Designing a minibinder against a bacterial XRE-family helix-turn-helix regulator

This site on a bacterial transcriptional regulator with an XRE-family helix-turn-helix domain poses a mixed chemical problem. A tryptophan, a tyrosine and small helical residues lie among charged and polar side chains, so a binder must cover nonpolar surface without stranding groups that need hydrogen bonds.

Target sequence: MTDRFDSDAFYVALNATRLSRQKTWKDVAEEAGVNASTLSRIGQGAKPDVNGLAALLSWSNLKAELFIRGGEQQEAEPIAKITALLRADPKLSSNNAKLIEEIVISTYNNLRDK

Starting binder, 79 residues: SEKEAIKNKLKKLAKTNPGGFNKLMKKVIKKARGEGDGDDDDDDDDDVDAEVAEAMLKAEDMSDDELDKYLEGILDKIS

The predicted pose of the binder on its target:
Amino acid sequence: MTDRFDSDAFYVALNATRLSRQKTWKDVAEEAGVNASTLSRIGQGAKPDVNGLAALLSWSNLKAELFIRGGEQQEAEPIAKITALLRADPKLSSNNAKLIEEIVISTYNNLRDK
Amino acid sequence: SEKEAIKNKLKKLAKTNPGGFNKLMKKVIKKARGEGDGDDDDDDDDDVDAEVAEAMLKAEDMSDDELDKYLEGILDKIS
Repeated sequence: MTDRFDSDAFYVALNATRLSRQKTWKDVAEEAGVNASTLSRIGQGAKPDVNGLAALLSWSNLKAELFIRGGEQQEAEPIAKITALLRADPKLSSNNAKLIEEIVISTYNNLRDK
Repeated sequence: SEKEAIKNKLKKLAKTNPGGFNKLMKKVIKKARGEGDGDDDDDDDDDVDAEVAEAMLKAEDMSDDELDKYLEGILDKIS
């Protein structure tokens, strides 16, 4: 059974990014905050864990959807984008962001076309 | 020799295909430790993976002569 996430393609793109930025693998590990063994295992074809993947995607500015097999890439639903932006807003406490999110989702569900 | 061929392949992969380097280096390190009976299916070897990562980092920092000596040291452990 083939994995949904293409770790080999990710590692190739990560290496290309590293070379373009003239960085060593030690630099990548240090700057992304991952262990060098995590990088080595991904290079061997192992799947990264979620936190390691998030760190490397953040460091590289690569988009995860590029490495997802078998799916057509589509924009996220607008309501999902709204909730993500609320959670990312540093001017909102976590509790207040959740409150606004609940109001938006409830109102959206009541007002959306059938 | 066979060890010399493997050494030269590792040196080339370190520059052109780091993923391939990591894969071959893992096989070499396992063989040097006498772990060849397990094949390549043993994904839980944290100590081996740490040594592969160390090799990965050293290969990018070492001169050609230093890398040659480093790889020879590991390959000489293979009986």

At the start, the binder's second helix reaches target Tyr11, Asn15, Trp25, Ser40 and Gln44. Its third helix runs from target Arg41 past Ala36 to Trp25 and Arg18. Each variant is built on the best design so far, called the parent sequence, and compared with it. All structures and effects on binding here are computed, reflecting a model's assessment of the interface rather than a measurement.

What happens when binder Gly19 goes to Glu in the second helix and Ala53 to Val in the third?

Prediction: The variant scores far below the parent sequence, with no reliable binding position. Gly19 grazes target Tyr11 and Gly43, while Ala53 rests on target Ala36 and Ser37. Either larger side chain may crowd a close approach.

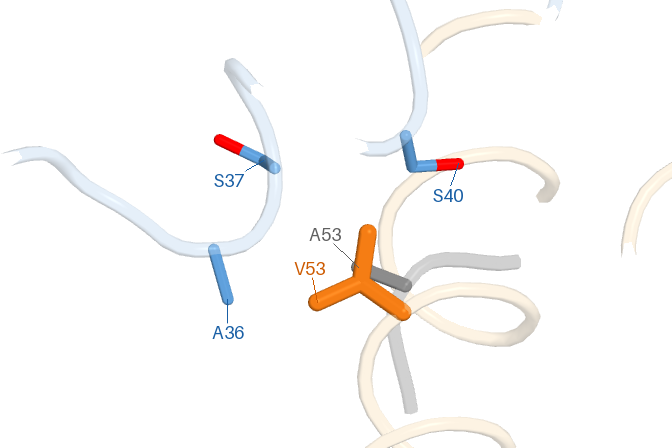
Ala53 to Val near target Ala36, Ser37 and Ser40, with the old side chain gray, the new one orange and target residues blue. Dashes in these pictures mark polar contacts in a single prediction; the text goes by what most predictions agree on, which may be fewer bonds.

How does binder Lys26 to Asn, in the second helix, fare?

Prediction: Predicted affinity rises, and this becomes the parent sequence. Lysine only brushes target Gln44, whereas asparagine lies against it and forms a hydrogen bond. Pairing the two amides plausibly explains the gain.

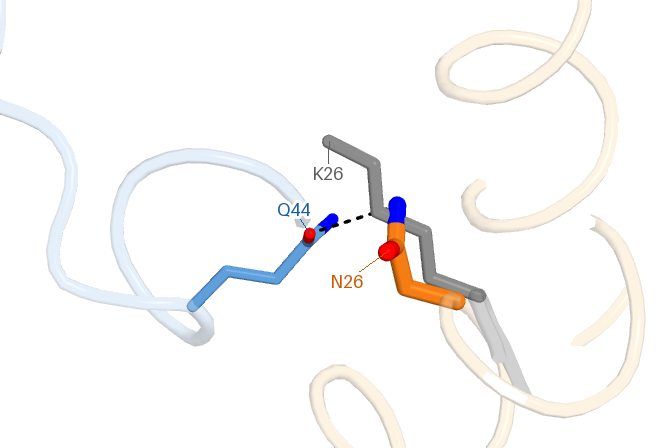
Lys26 to Asn beside target Gln44.

What about Asp49 to Ser, Leu57 to Met and Glu60 to Asn along the binder's third helix?

Prediction: Predicted affinity falls sharply, and the model cannot place the binder confidently. In the parent sequence, Asp49 forms a salt bridge with target Arg41, Leu57 covers target Trp25 and Lys26, and Glu60 hydrogen-bonds to the Trp25 backbone. Removing both acids may be costly, but no mutation is isolated.

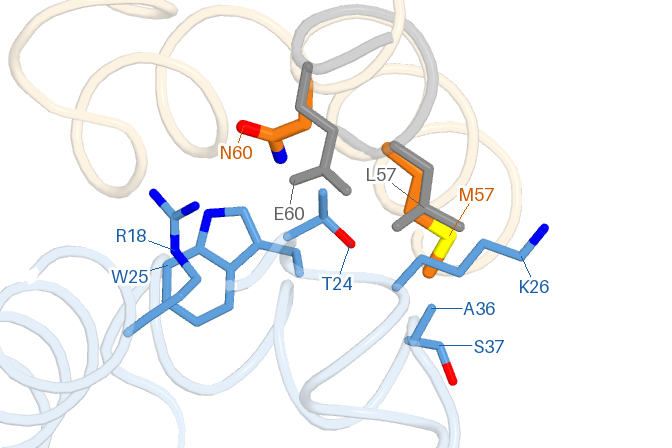
Glu60 to Asn and Leu57 to Met, overlaid on the earlier pose near target Arg18, Trp25 and Lys26.

Do binder Val48 to Ala and Ala50 to Met, also in the third helix, matter?

Prediction: The pair scores far below the parent sequence and leaves the docking uncertain. Neither original residue touches the target consistently, so contacts do not explain this.

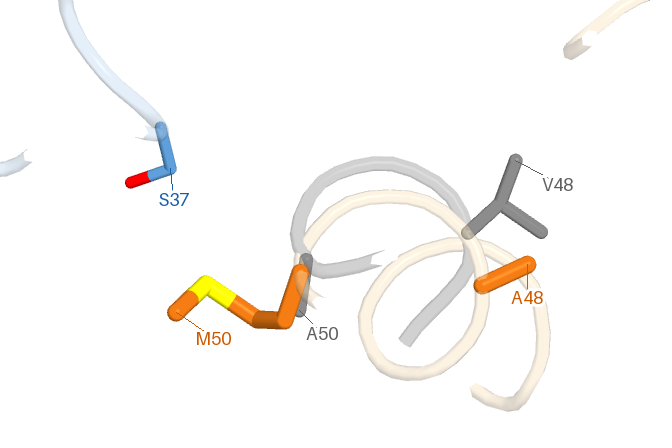
Ala50 to Met and Val48 to Ala, overlaid on the earlier pose near target Ser37.

And if binder Ala50 to Met comes with Leu57 to Phe?

Prediction: The variant scores about level with the parent sequence, which stays. Met50 skims target Ala36 and Ser37. Phe57 keeps leucine's contacts with target Trp25 and Lys26 and adds Ala36. Methionine is tolerated here, casting suspicion on Val48 to Ala in the previous variant.

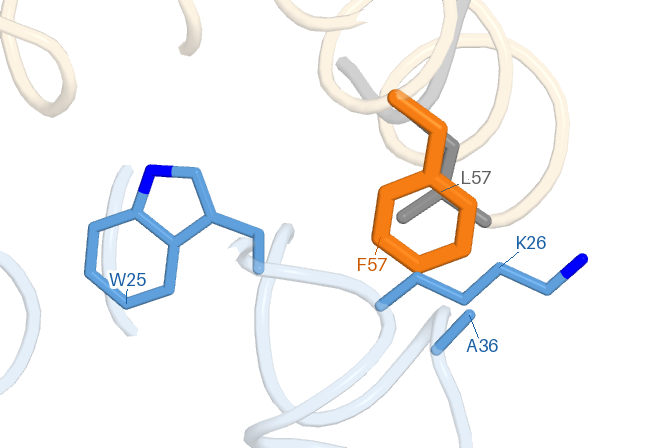
Leu57 to Phe beside target Trp25, Lys26 and Ala36.

What follows from Asp42 to Ala, in a binder loop, with Asp49 to Asn?

Prediction: Predicted affinity holds steady, and neither mutation is kept. Position 42 has no lasting target contact either way. Asn49 loses the salt bridge but still lies against target Arg41, suggesting that this charge is dispensable.

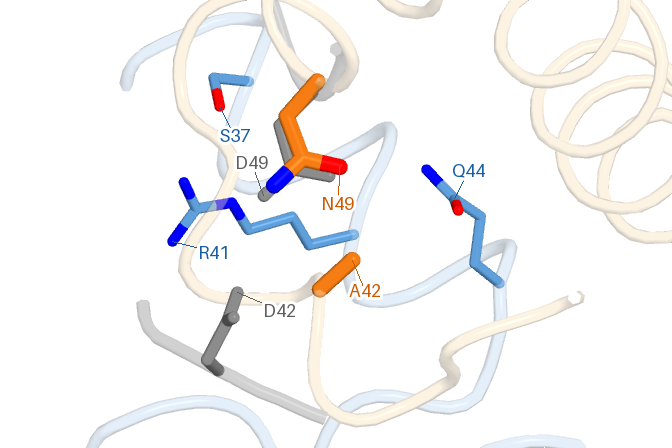
Asp49 to Asn and Asp42 to Ala, with target Ser37, Arg41 and Gln44.

How does binder Asp49 to Asn combine with Ala53 to Ile?

Prediction: Predicted affinity falls steeply, and no dependable complex emerges. Since Asn49 is tolerated in the previous variant, isoleucine is the likelier cause. Its branched side chain may not fit where alanine meets target Ala36.

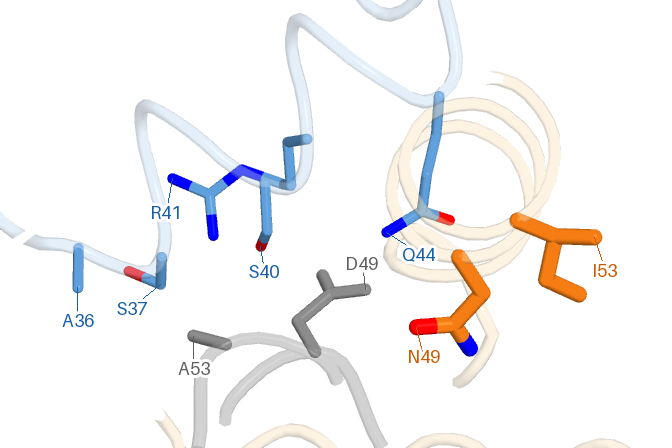
Asp49 to Asn and Ala53 to Ile, overlaid on the earlier pose near target Ala36 and Arg41.

What if binder Asp49 and Ala53 both go to Phe?

Prediction: This scores far below the parent sequence, without a settled binding mode. One ring replaces the acid paired with target Arg41, and the other replaces a methyl group against target Ala36. Both may be too bulky.

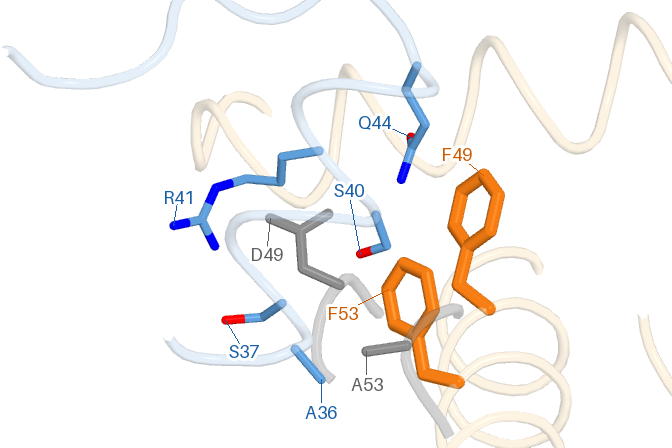
Asp49 to Phe and Ala53 to Phe, overlaid on the earlier pose near target Ala36 and Arg41.

What comes of binder Lys23 to Tyr, in the second helix, with Glu60 to Gln?

Prediction: A large fall in predicted affinity follows, and the binder's placement becomes unreliable. Lys23 touches target Gln44 and forms a salt bridge with target Asp8, which tyrosine cannot. Glutamine keeps Glu60's shape but lacks its charge, probably weakening the hydrogen bond to the target's Trp25 backbone.

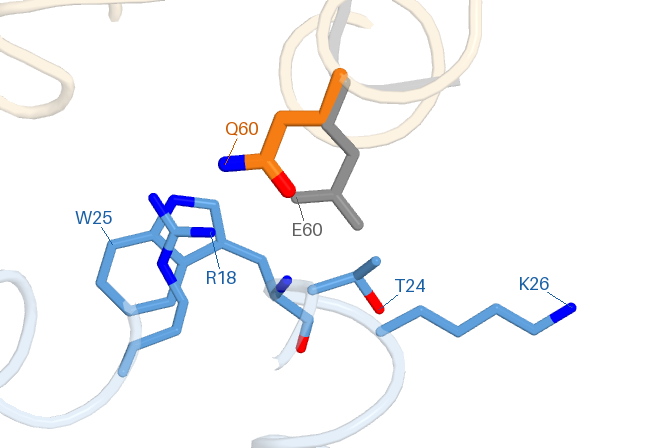
Glu60 to Gln, overlaid on the earlier pose near target Arg18, Thr24, Trp25 and Lys26.

How do binder Gly19 to Arg, Asn22 to Ala and Glu60 to Gln work together?

Prediction: They score far below the parent sequence, with no trustworthy pose. Alanine cannot make the hydrogen bond from second-helix Asn22 to target Tyr11, arginine adds bulk nearby, and position 60 loses its charge. Any of these could be responsible.

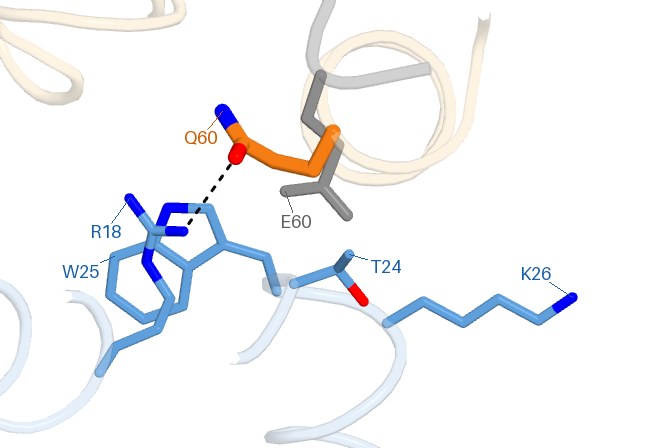
Glu60 to Gln near target Arg18, Thr24, Trp25 and Lys26.

What about binder Lys23 to Asn with Glu60 to Arg?

Prediction: Predicted affinity falls a long way, and the docking is unresolved. Asn23 gives up the charge that pairs with target Asp8. Arg60 brings a positive charge toward target Arg18 and the backbone NH of Trp25, both better suited to an acid.

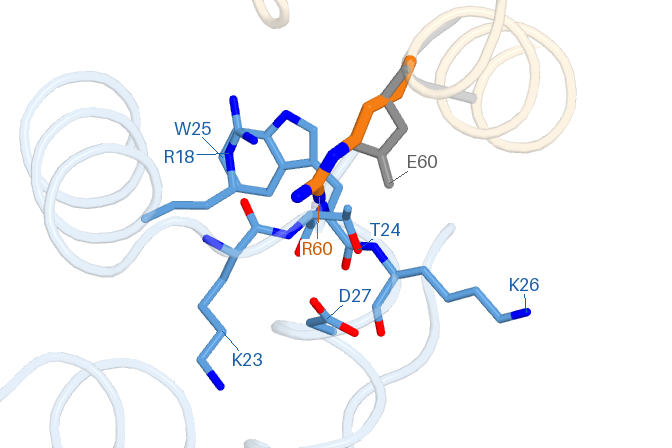
Glu60 to Arg, overlaid on the earlier pose near target Arg18, Trp25 and Lys26.

What does binder Asn26 to Lys do alongside Asp46 to Glu and Val52 to Ile in the third helix?

Prediction: The variant scores on a par with the parent sequence and is set aside. The restored lysine now hydrogen-bonds to target Gln44, so that bond does not require asparagine. Ile52 keeps valine's contact with target Ser40 and adds Gln44. Position 46 stays clear of the target, and binder Asp49 loses its salt bridge.

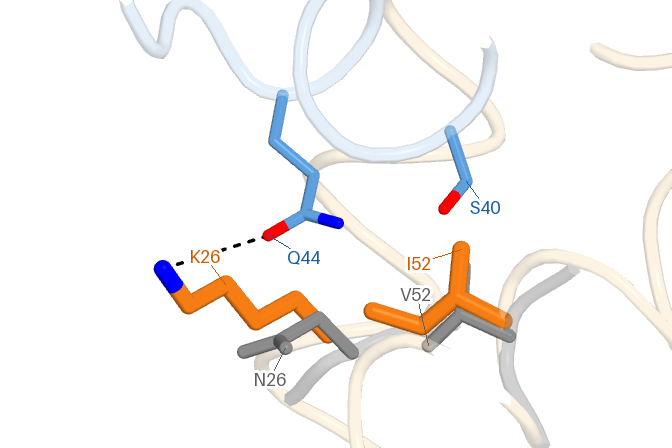
Val52 to Ile and Asn26 to Lys beside target Ser40 and Gln44.

What does binder Asp49 to Asn do alone?

Prediction: Predicted affinity is essentially unchanged, so the parent sequence stays. The salt bridge to target Arg41 goes, but contact remains, and binder Asn22 now touches target Gln44. An exposed ion pair may be worth little, since water competes for both charges.

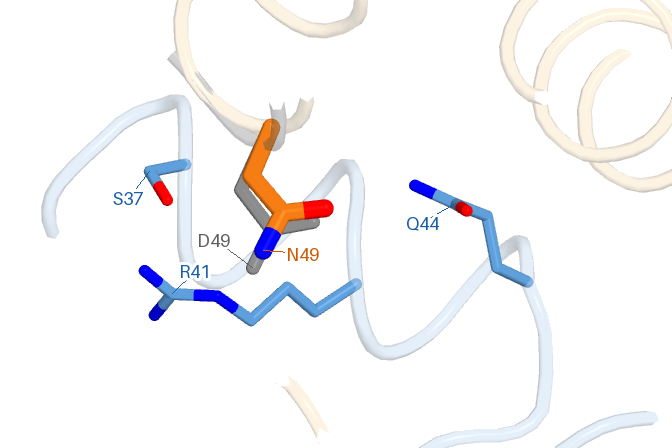
Asp49 to Asn with target Ser37, Arg41 and Gln44.

How does the binder respond to Val52 to Ala and Ala53 to Glu?

Prediction: It scores far below the parent sequence, and its position is in doubt. Shrinking Val52 probably removes contact with target Ser40, while Glu53 would press a large, charged group against nonpolar target Ala36.

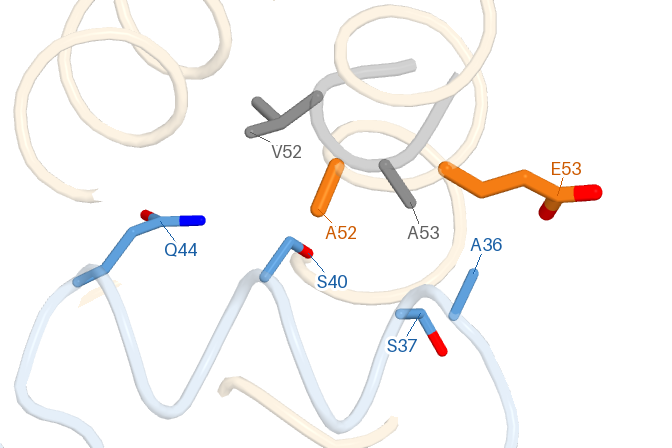
Ala53 to Glu and Val52 to Ala, overlaid on the earlier pose near target Ala36 and Ser40.

What results from binder Lys23 to Val, Asp46 to Glu and Asp49 to Asn?

Prediction: Predicted affinity rises, and all three mutations are carried forward. Val23 still touches target Gln44 and Asn49 still touches target Arg41, but both salt bridges vanish. Glu46 makes no steady contact, and binder Asn22 trades its hydrogen bond to target Tyr11 for contact with Gln44. These contacts do not explain the gain.

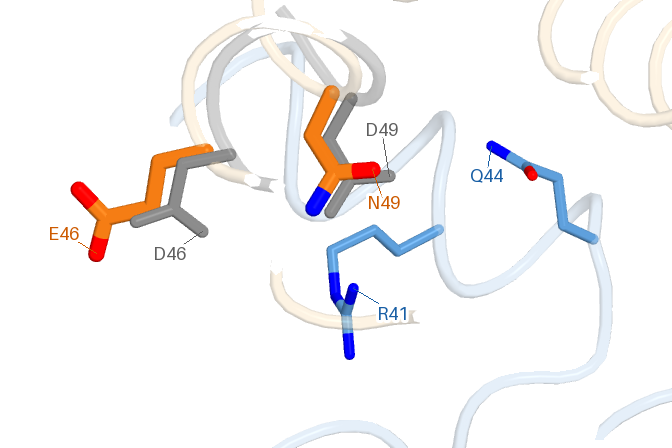
Asp49 to Asn and Asp46 to Glu, with target Arg41 and Gln44.

What happens with binder Gly19 to Ser and Leu57 to Phe?

Prediction: The pair scores above the parent sequence and replaces it. Where glycine makes glancing contact, Ser19 nestles against target Tyr11 and hydrogen-bonds to the target's Gly43 backbone. Phe57 covers the same target residues as leucine. Binder Asn22 regains its Tyr11 bond and Glu46 bonds to target Ser37, though some other contacts lapse. A small hydroxyl plausibly suits position 19, but its contribution is not isolated.

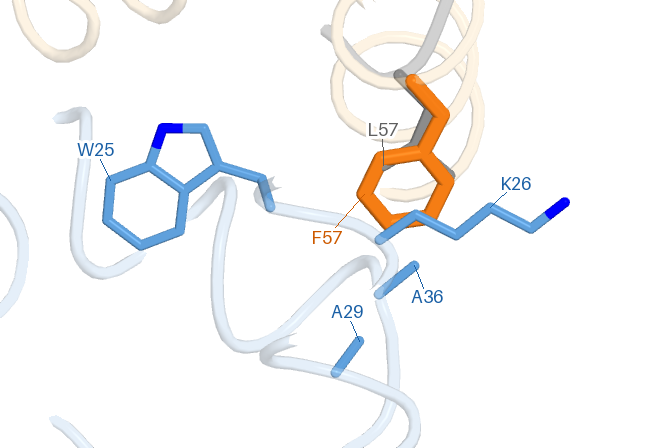
Leu57 to Phe beside target Trp25, Lys26, Ala29 and Ala36.

What is the effect of binder Asn49 to Ser?

Prediction: Predicted affinity falls, and asparagine stays. Serine keeps the contacts with target Ser37 and Arg41 and the backbone hydrogen bond to target Ser40, but loses the bond to target Gln44. It is probably too short to reach.

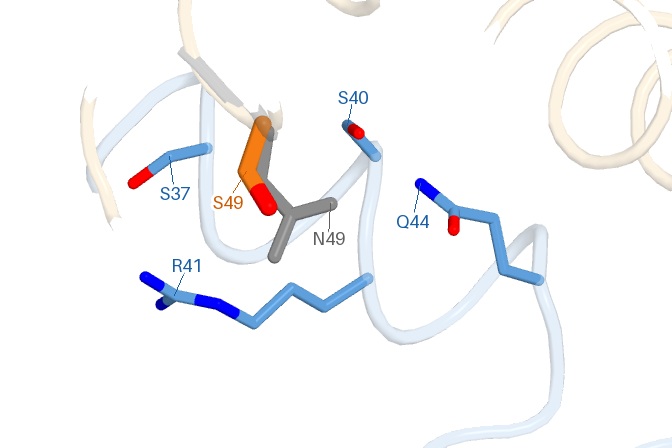
Asn49 to Ser with target Ser37, Ser40, Arg41 and Gln44.

How do binder Val23 to Arg and Val52 to Ile fare?

Prediction: The variant scores above the parent sequence, and both mutations are kept. Arg23 retains valine's contact with target Gln44, hydrogen-bonds to its backbone and restores the salt bridge to target Asp8. Ile52, like valine, rests on target Ser40. Arginine's long reach and multiple donors may explain the gain, though isoleucine could contribute.

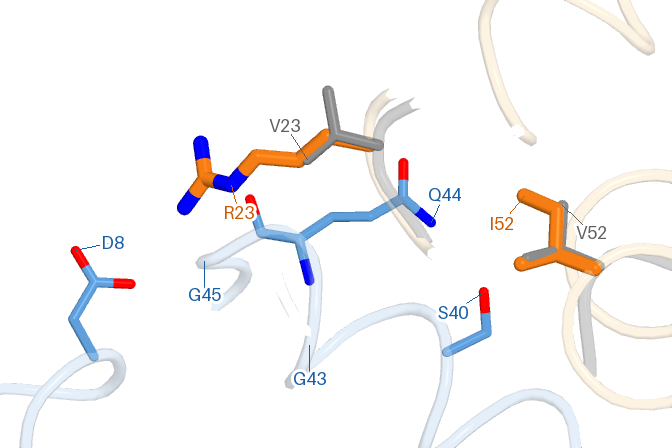
Val23 to Arg and Val52 to Ile, with target Asp8, Ser40 and Gln44.

What about binder Arg23 to Tyr, Asn49 to Asp and Glu60 to Asp?

Prediction: Predicted affinity falls drastically, no convincing complex forms, and the parent sequence stays. Tyr23 forfeits the salt bridge to target Asp8, and Asp49 alters the bonding group facing target Ser40 and Gln44. Asp60 keeps its charge but may be too short to span target Arg18 and the Trp25 and Lys26 backbone as glutamate does.

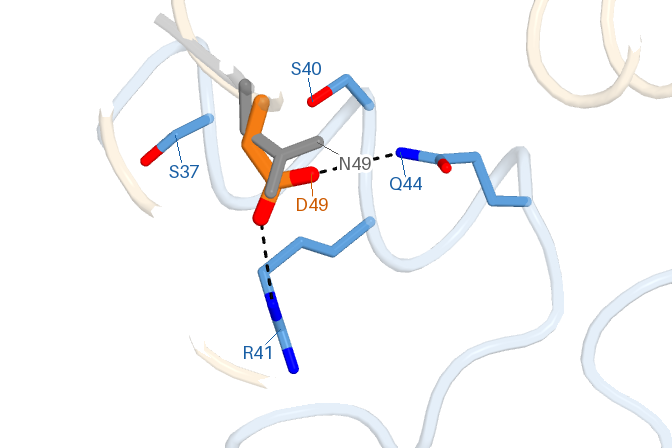
Asn49 to Asp near target Ser37, Ser40, Arg41 and Gln44.

The best design overall carries Gly19 to Ser, Lys23 to Arg, Lys26 to Asn, Asp46 to Glu, Asp49 to Asn, Val52 to Ile and Leu57 to Phe. It scores far above the start, with a confidently predicted interface.

Final binder: SEKEAIKNKLKKLAKTNPSGFNRLMNKVIKKARGEGDGDDDDDDDEDVNAEIAEAMFKAEDMSDDELDKYLEGILDKIS

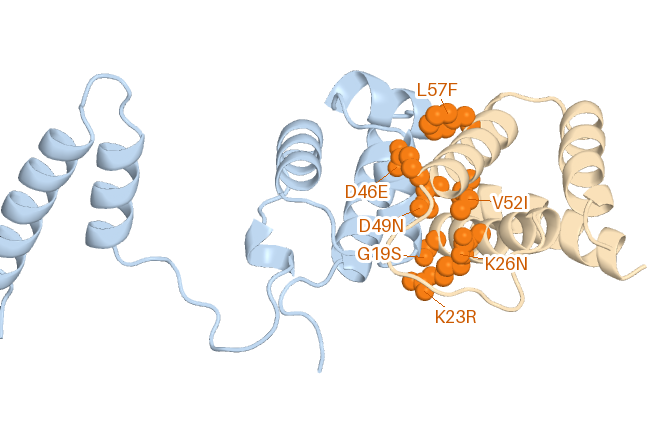
The whole final complex, with the target pale blue, the binder pale orange and side chains that differ from the start as orange spheres.

The predictions favor nonpolar cover for target Trp25, supplied by binder Pro18, Met56 and Phe or Leu at 57, with Ile or Val at 52 against target Ser40. Around this they favor polar partners: binder Ser19 and Asn22 at target Tyr11 and Gly43, Arg23 at target Asp8, and Asn26 and Asn49 at target Gln44. In the final model, binder Asp44 and Glu46 pair with target Arg41.

They also favor keeping tiny Ala53 against target Ala36, and Glu60 at target Arg18 and the Trp25 and Lys26 backbone. Every variant that changes either scores far lower, although each carries other mutations too. Replacing these two is the main thing to avoid, along with serine at binder position 49 and, less certainly, long charged side chains at 19, tyrosine at 23 and alanine at 48.